Fitting a nanobody to a YolD-like protein

How does a binder grip a surface that mixes acids and bases with small polar groups and exposed backbone? Covering such groups strips away their water, so the binder must supply partners in return. This is the problem posed by a site spanning helix, strands and loops on the YolD-like family protein of Terribacillus saccharophilus.

Target sequence: MNERGSIKWTSLMLPEHIQELKRLRQRQYDVNQPVLSEDQQEEIQRKVREAYESQAPVTVEYYENKRMHSVSGTIDKVNLTMRRVEISSRTGLDYITFNKISNIMFK

Starting nanobody (VHH): QVQLVESGGGLVQAGGSLRLSCAASGIIFSNYIMAWYRQDPGKQRALVARINIHDYIYYDDSVKGRFTISRDNAKNTVHLQMNSLKPEDTAVYYCNARKAGTDLEYWGQGTQVTVSS

Predicted complex (target, then binder):
Amino acid sequence: MNERGSIKWTSLMLPEHIQELKRLRQRQYDVNQPVLSEDQQEEIQRKVREAYESQAPVTVEYYENKRMHSVSGTIDKVNLTMRRVEISSRTGLDYITFNKISNIMFK
Amino acid sequence: QVQLVESGGGLVQAGGSLRLSCAASGIIFSNYIMAWYRQDPGKQRALVARINIHDYIYYDDSVKGRFTISRDNAKNTVHLQMNSLKPEDTAVYYCNARKAGTDLEYWGQGTQVTVSS
Repeated sequence: MNERGSIKWTSLMLPEHIQELKRLRQRQYDVNQPVLSEDQQEEIQRKVREAYESQAPVTVEYYENKRMHSVSGTIDKVNLTMRRVEISSRTGLDYITFNKISNIMFK
Repeated sequence: QVQLVESGGGLVQAGGSLRLSCAASGIIFSNYIMAWYRQDPGKQRALVARINIHDYIYYDDSVKGRFTISRDNAKNTVHLQMNSLKPEDTAVYYCNARKAGTDLEYWGQGTQVTVSS
């Protein structure tokens, strides 16, 4: 039964091919930071002020480490010197730099 | 006239417990984010715990599981229950009140906590 001759079933996947496939799979989830228009940036600033002053619950979408993230909570502090917001949620406290915010949605 | 008065500090053996209290007057307490900070000699004040007007709570990693912040809006008080105290917890502890949605902020005079080994 070893007369099947030309078929080499054991050589289909080499170790270096598996490593390359893993690298390619990881890169497929990388994203660039969204580019916001001037109008979108002004909208973000207005929503931050509104959410902060009203203490309304919001969901903030932001860019970090080649990924988009979200956190839901309240904006407890706006630090203009460090250019960041502090968002308190059930999971704790998050610091998000203004220029990393891509969207704010009120609940 | 706004006042924040801390109490409950003192000397305690390592592994012991203390309960800090902060009584507030002259504010609408339920509108304030309340916090405890501590300051080691020669260092800046560091946030230990914070509770906002929606009861969302933050703890510094060094105190999680040992310290509990709570507020009583009917009595205008915030508390810090400190269990399993370590010598590293030795500091002056300050009560902080910040009006939610503003930068209006008040500080207490501080209370000394000393944890002996």

All structures and binding effects here are model predictions, not experimental findings. Numbering is sequential along each chain rather than by an antibody scheme, and residues belong to the binder unless labelled as the target's. Each variant is built on and compared with the working design, the best so far.

1. Q: N31 has no steady contact, while R98 hydrogen-bonds to the backbone of target D76 and rests against target K77. Is N31S+R98K tolerated without loss of affinity? A: Yes, predicted affinity even improves, and this becomes the working design. S31 stays free; K98 keeps the backbone bond and also bonds to target Y52. That may explain the gain, though neither change is tested alone.

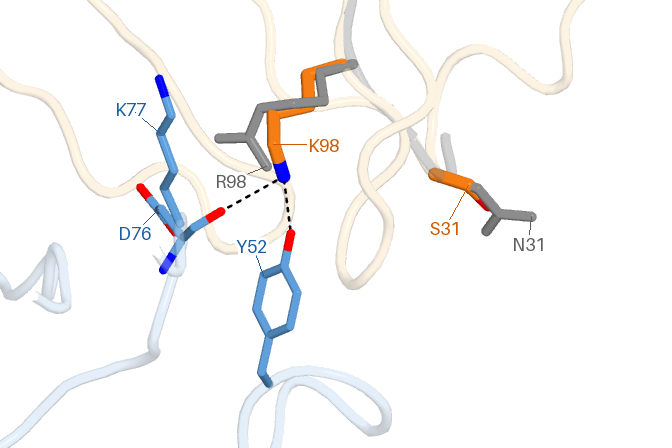
R98K and N31S are shown with target Y52, D76 and K77, with old side chains gray, new ones orange and target residues blue. Here and below, any dashes link polar atoms that lie close in one sampled model; only those that persist from model to model count as bonds in the text.

2. Q: Y58 lies against target L93, K98 bonds to target Y52 and D76, A100 meets target Q55, and D103 grazes target Y52. How does Y58F+K98R+A100P+D103T bind compared with the working design? A: Far more weakly, by prediction. F58 keeps its contact and P100 adds target Y52, but T103 is unengaged. Positions 98 and 102 lose their hydrogen bonds to that tyrosine, a plausible cost.

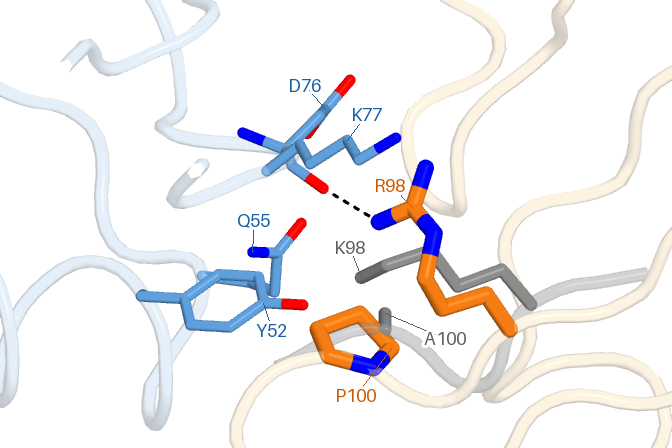
K98R and A100P are shown with target Y52, Q55, D76 and K77.

3. Q: I28 and K99 lack steady contacts, I57 brushes target G92, and Y58 meets target L93. Should I28T+I57T+Y58F+K99E count as a downgrade? A: Yes, a predicted downgrade. The contacts are essentially unchanged and do not explain it.

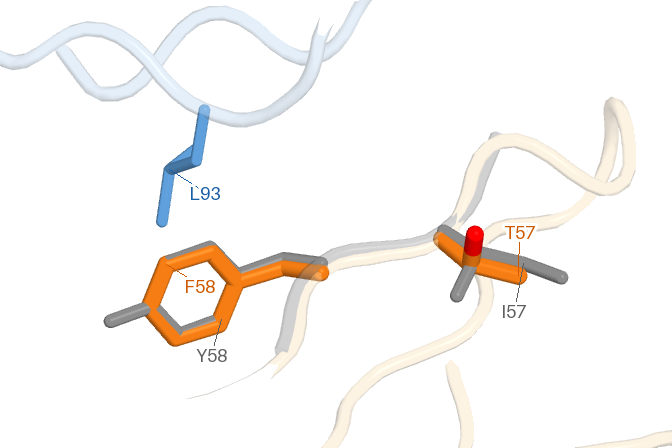
Y58F and I57T are shown with target L93.

4. Q: Y58 rests on target L93, and G101 skims target Y52, E53 and Q55. What does Y58E+G101A do to binding? A: It greatly weakens predicted binding, and no reliable pose emerges. A charge beside leucine may be costly, or position 101 may lack room for a methyl group.

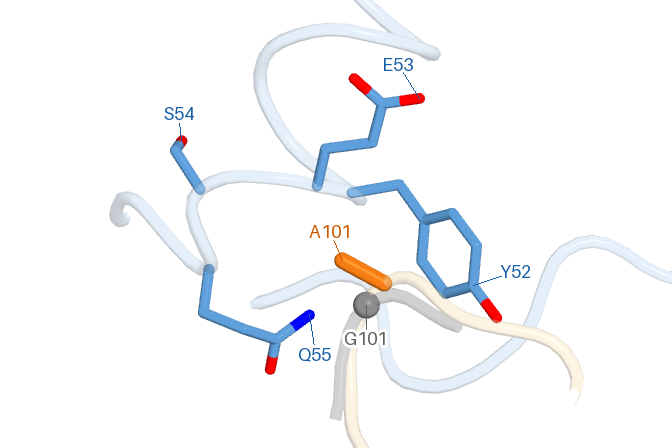
G101A is laid onto the earlier pose beside target Y52, E53, S54 and Q55.

5. Q: Y56 lies across target S88, S89 and R90, and the T102 backbone bonds to target Y52. Is Y56Q+T102S tolerated? A: No, predicted affinity falls sharply. S102 keeps the bond, but Q56 covers only target S89, and N52 loses its hydrogen bond to target T74. Losing the broad ring is a likely cause.

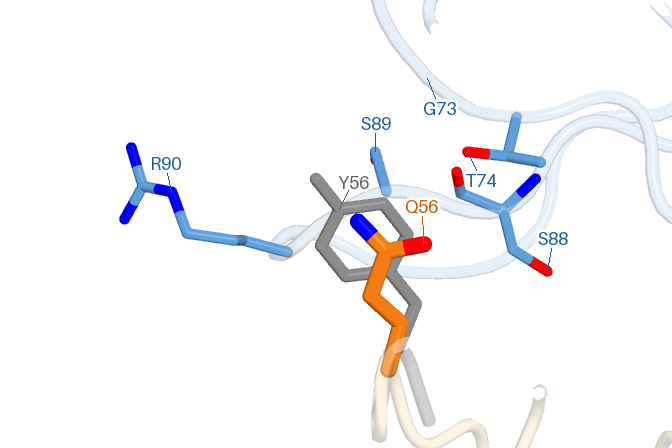
Y56Q is shown with target T74, S88, S89 and R90.

6. Q: N52 bonds to target T74 and D76, Y56 covers target S88 to R90, and T102 and, lightly, D103 meet target Y52. How does N52Y+Y56N+T102D+D103E compare? A: It is predicted to bind far more weakly, in a different pose. Binder Y52 meets target S54, A56 and F106, N56 bonds to the backbone of target S54, and the new acids graze target M105. The original polar network apparently cannot survive this combination.

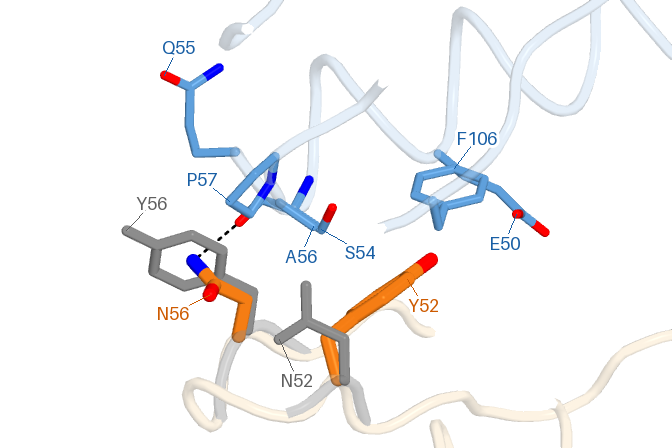
Y56N and N52Y are shown near target S54, A56 and F106, with the old binder laid onto the new pose.

7. Q: R50 forms a salt bridge with target E86 and touches target L93, Y56 covers target S88 to R90, and G101 and D103 skim the area around target Y52. Is R50H+Y56T+G101L+D103Y a downgrade? A: Yes, a large predicted one, with no dependable pose. Mostly neutral histidine is unlikely to sustain the salt bridge, but any of these changes could contribute.

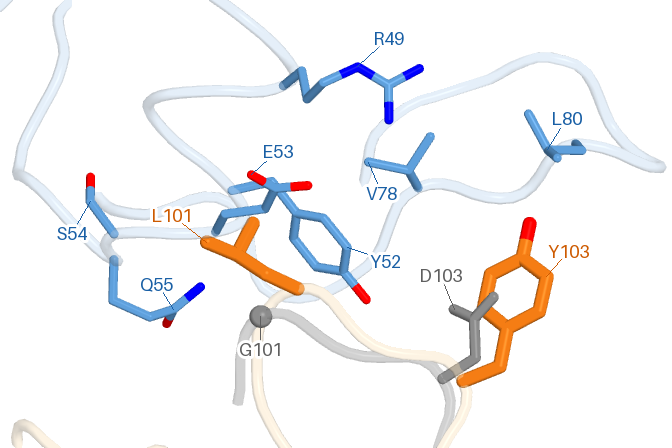
D103Y and G101L are laid onto the earlier pose near target R49, Y52, E53 and Q55.

8. Q: Y56 covers target S88 to R90, I57 brushes target G92, A100 meets target Q55, and G101 skims target Y52, E53 and Q55. What does Y56L+I57V+A100L+G101K do? A: It severely weakens modelled binding, leaving the placement uncertain. Added bulk in CDR3 and the missing ring are both plausible reasons.

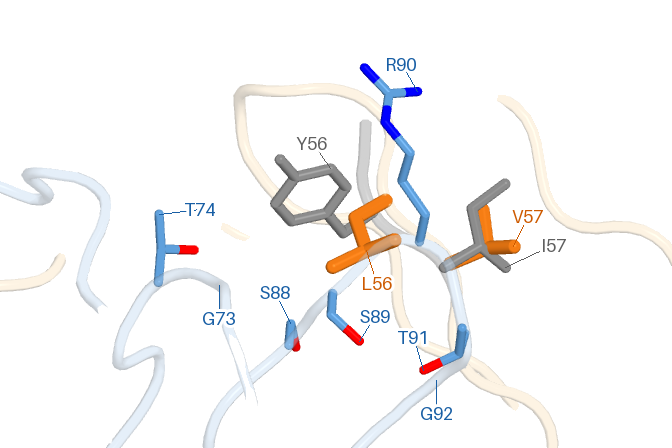
Y56L and I57V are laid onto the earlier pose beside target S88 to G92.

9. Q: With Y56 against target S88 to R90 and the T102 backbone bonded to target Y52, is Y56R+T102Q tolerated? A: No, much predicted affinity is lost. Q102 keeps the bond, but R56 only grazes target G73, S88 and S89. A flexible cation probably replaces a flat ring poorly, especially near target R90.

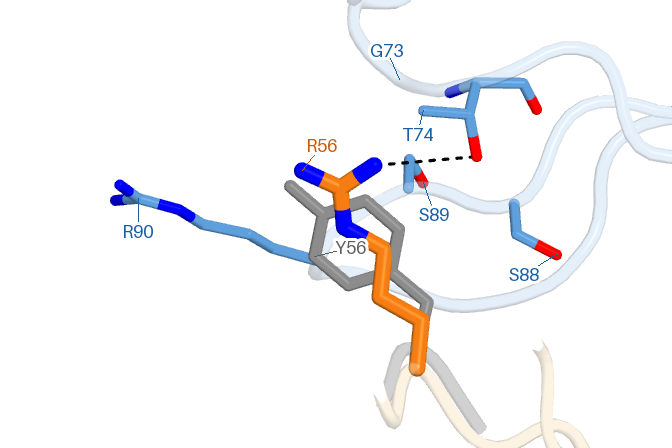
Y56R is shown with target G73, S88, S89 and R90.

10. Q: Y58 meets target L93, K98 bonds to target Y52 and D76, A100 touches target Q55, and T102 bonds to target Y52. How does Y58F+K98R+A100P+T102S compare? A: It is expected to bind more weakly. The pose shifts, with F58 still on target L93 and P100 reaching target Y52. Neither R98 nor S102 hydrogen-bonds to that tyrosine, suggesting the same weakness as in variant 2.

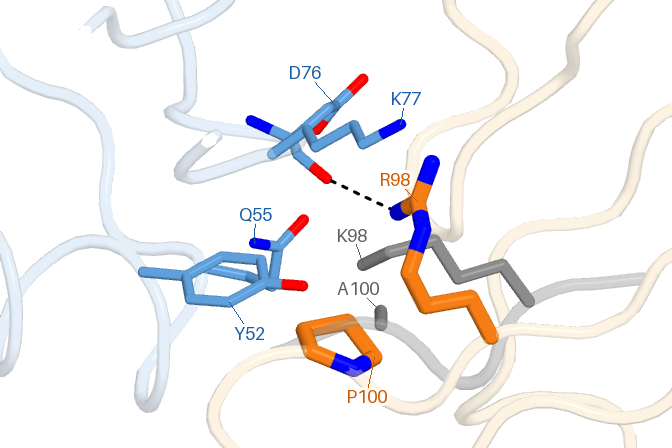
K98R and A100P are shown beside target Y52, Q55, D76 and K77.

11. Q: R50 engages target E86 and L93, and the T102 backbone bonds to target Y52. Should R50F+T102D count as a downgrade? A: Yes, a steep one by prediction, with no trustworthy pose. Removing a cation and adding an acid probably suits this site's carboxylates poorly.

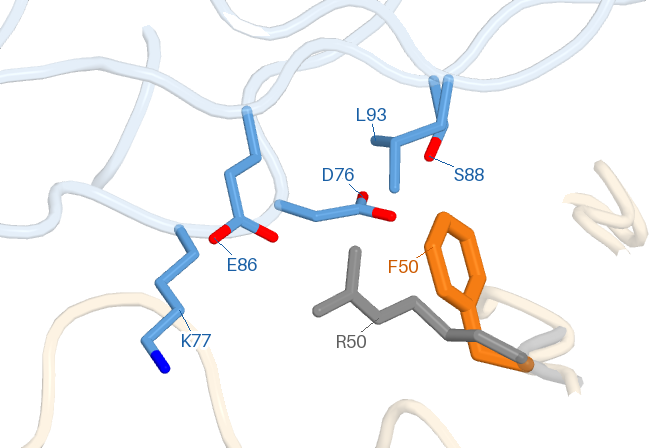
R50F is laid onto the earlier pose near target D76, K77, E86 and L93.

12. Q: D55 has no steady partner, and Y58 rests on target L93. What does D55G+Y58G do to binding? A: It strengthens predicted binding, and both changes enter the working design. G55 is unengaged, G58 only brushes target L93, and I53 eases off target Q55, but R50 now presses against target D76. The glycines may let CDR2 settle differently, and removing an acid may also help.

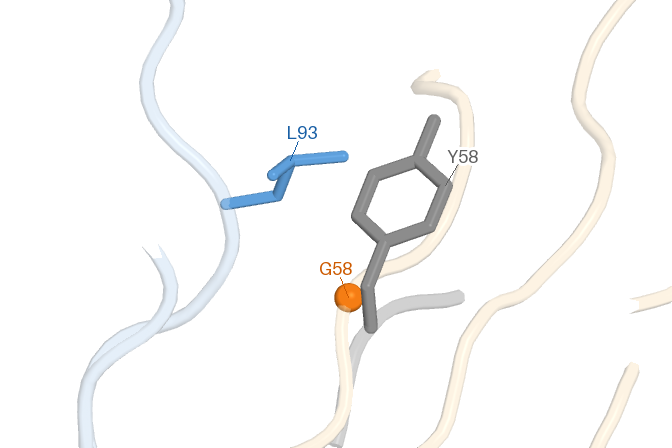
Y58G is shown with target L93.

13. Q: H54 leans on target T74, while K99 has no steady contact. Is H54K+K99E tolerated? A: No, computed affinity drops heavily. K54 only skims target Q55, P57 and T74, and E99 finds no partner. Either looser contact or the charge reversal could be responsible.

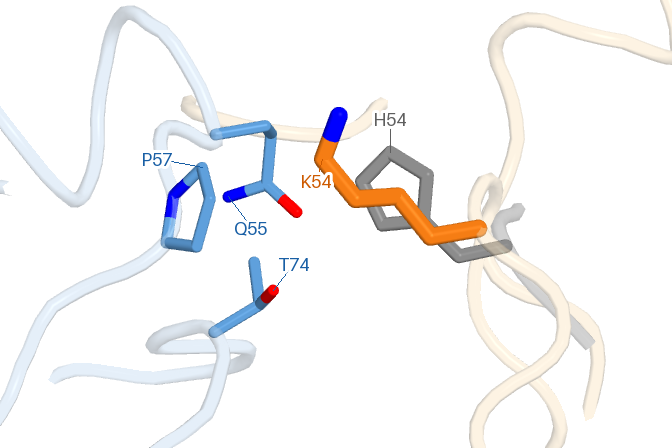
H54K is shown with target Q55, P57 and T74.

14. Q: I53 grazes target Q55, and I57 brushes target S89, G92 and L93. How does I53V+I57S compare? A: It binds more weakly in the model. The light contacts persist except at target L93, but hydrogen bonds vanish from N52 to target T74 and from K98 to target Y52 and D76. The isoleucines may help position other residues.

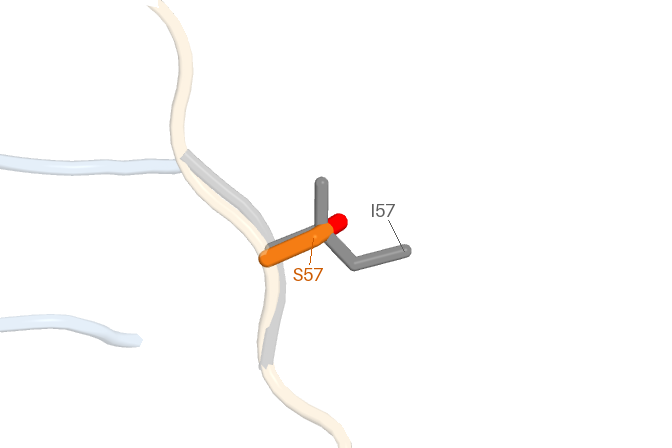
I57S is shown with no target residue close enough to draw.

15. Q: R50 engages target D76 and E86, and G101 skims target Y52, E53 and Q55. Is R50P+G101D a downgrade? A: Yes, a major predicted one, with no convincing pose. Proline cannot form the salt bridge and may distort the backbone, while aspartate may repel target E53.

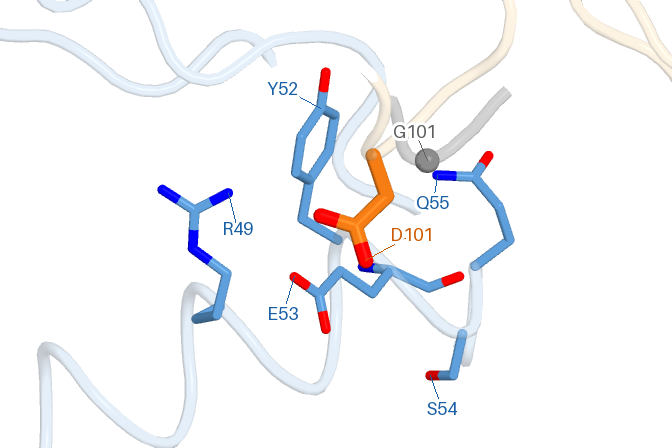
G101D is laid onto the earlier pose beside target Y52, E53 and Q55.

16. Q: S31 is free, H54 leans on target T74, G58 brushes target L93, and D103 now bonds to target Y52. What does S31L+H54E+G58F+D103N do? A: It greatly weakens predicted binding. L31 stays free and F58 settles on target L93, but E54 disengages and N103 only grazes target Y52. R50 also eases off target D76, and N52 loses its bond to target T74. An added acid may unsettle CDR2.

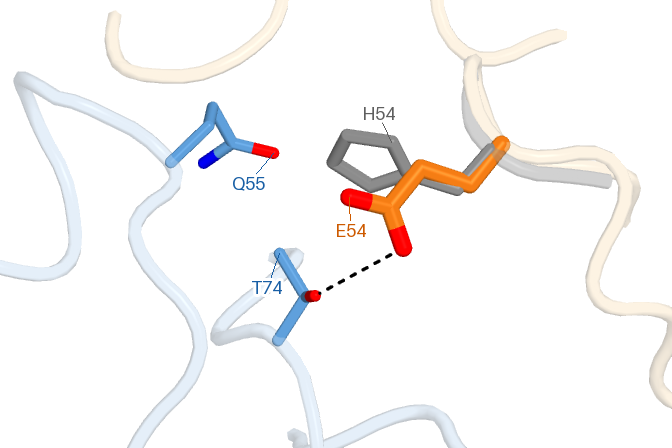
H54E is shown with target Q55 and T74.

17. Q: I28 and L104 lack steady contacts, H54 leans on target T74, and K98 bonds to target Y52 and D76. Is I28T+H54K+K98N+L104V tolerated? A: Yes, predicted affinity even improves, and all are carried forward. T28 and V104 stay free, K54 rests on target T74, N98 merely grazes target D76, and D103 loses its bond to target Y52. R50 gains a salt bridge to target D76, which may outweigh the losses. H54K is thus acceptable here, casting suspicion on K99E in variant 13.

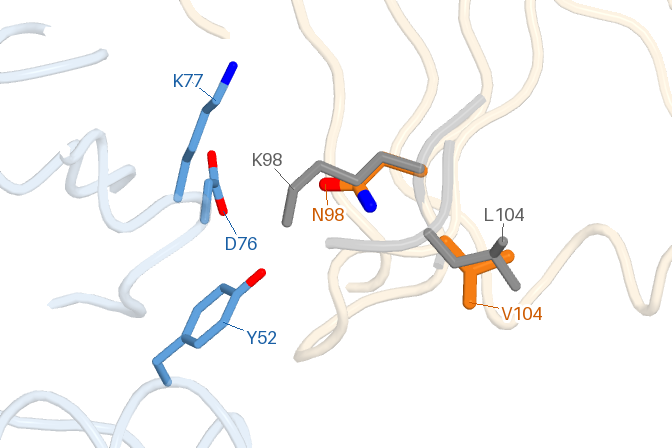
K98N and L104V are shown with target Y52, D76 and K77.

Variant 17 is the best overall and is predicted, with a confidently modelled interface, to bind far better than the start. It carries I28T+N31S+H54K+D55G+Y58G+R98N+L104V.

Final sequence: QVQLVESGGGLVQAGGSLRLSCAASGITFSSYIMAWYRQDPGKQRALVARINIKGYIGYDDSVKGRFTISRDNAKNTVHLQMNSLKPEDTAVYYCNANKAGTDVEYWGQGTQVTVSS

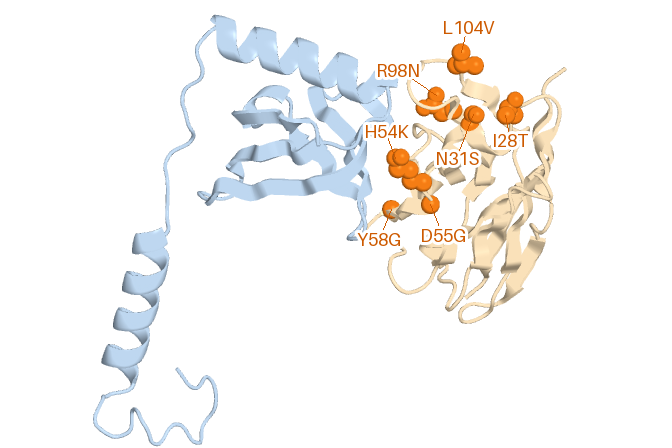
The final complex shows the target in pale blue, the binder in pale orange and side chains that differ from the start as orange spheres.

The predictions favor an interface centred on CDR2: arginine at 50 to pair with target D76 and E86, despite nearby target K77; asparagine at 52 to hydrogen-bond to target T74 and D76; and a tyrosine ring at 56 across target S88 to R90. I33 adds contact with target D76, and histidine or lysine at 54 with target T74. In CDR3, they favor small residues, alanine at 100 against target Q55 and glycine at 101, with the backbone at 102 bonded to target Y52. A ring at 58 and hydrogen bonds from 98 appear dispensable.

Because changes always come in groups, the cautions are inferences. The predictions argue against replacing R50, Y56 or G101, trimming the isoleucines at 53 and 57, and adding acids in or near these binding loops.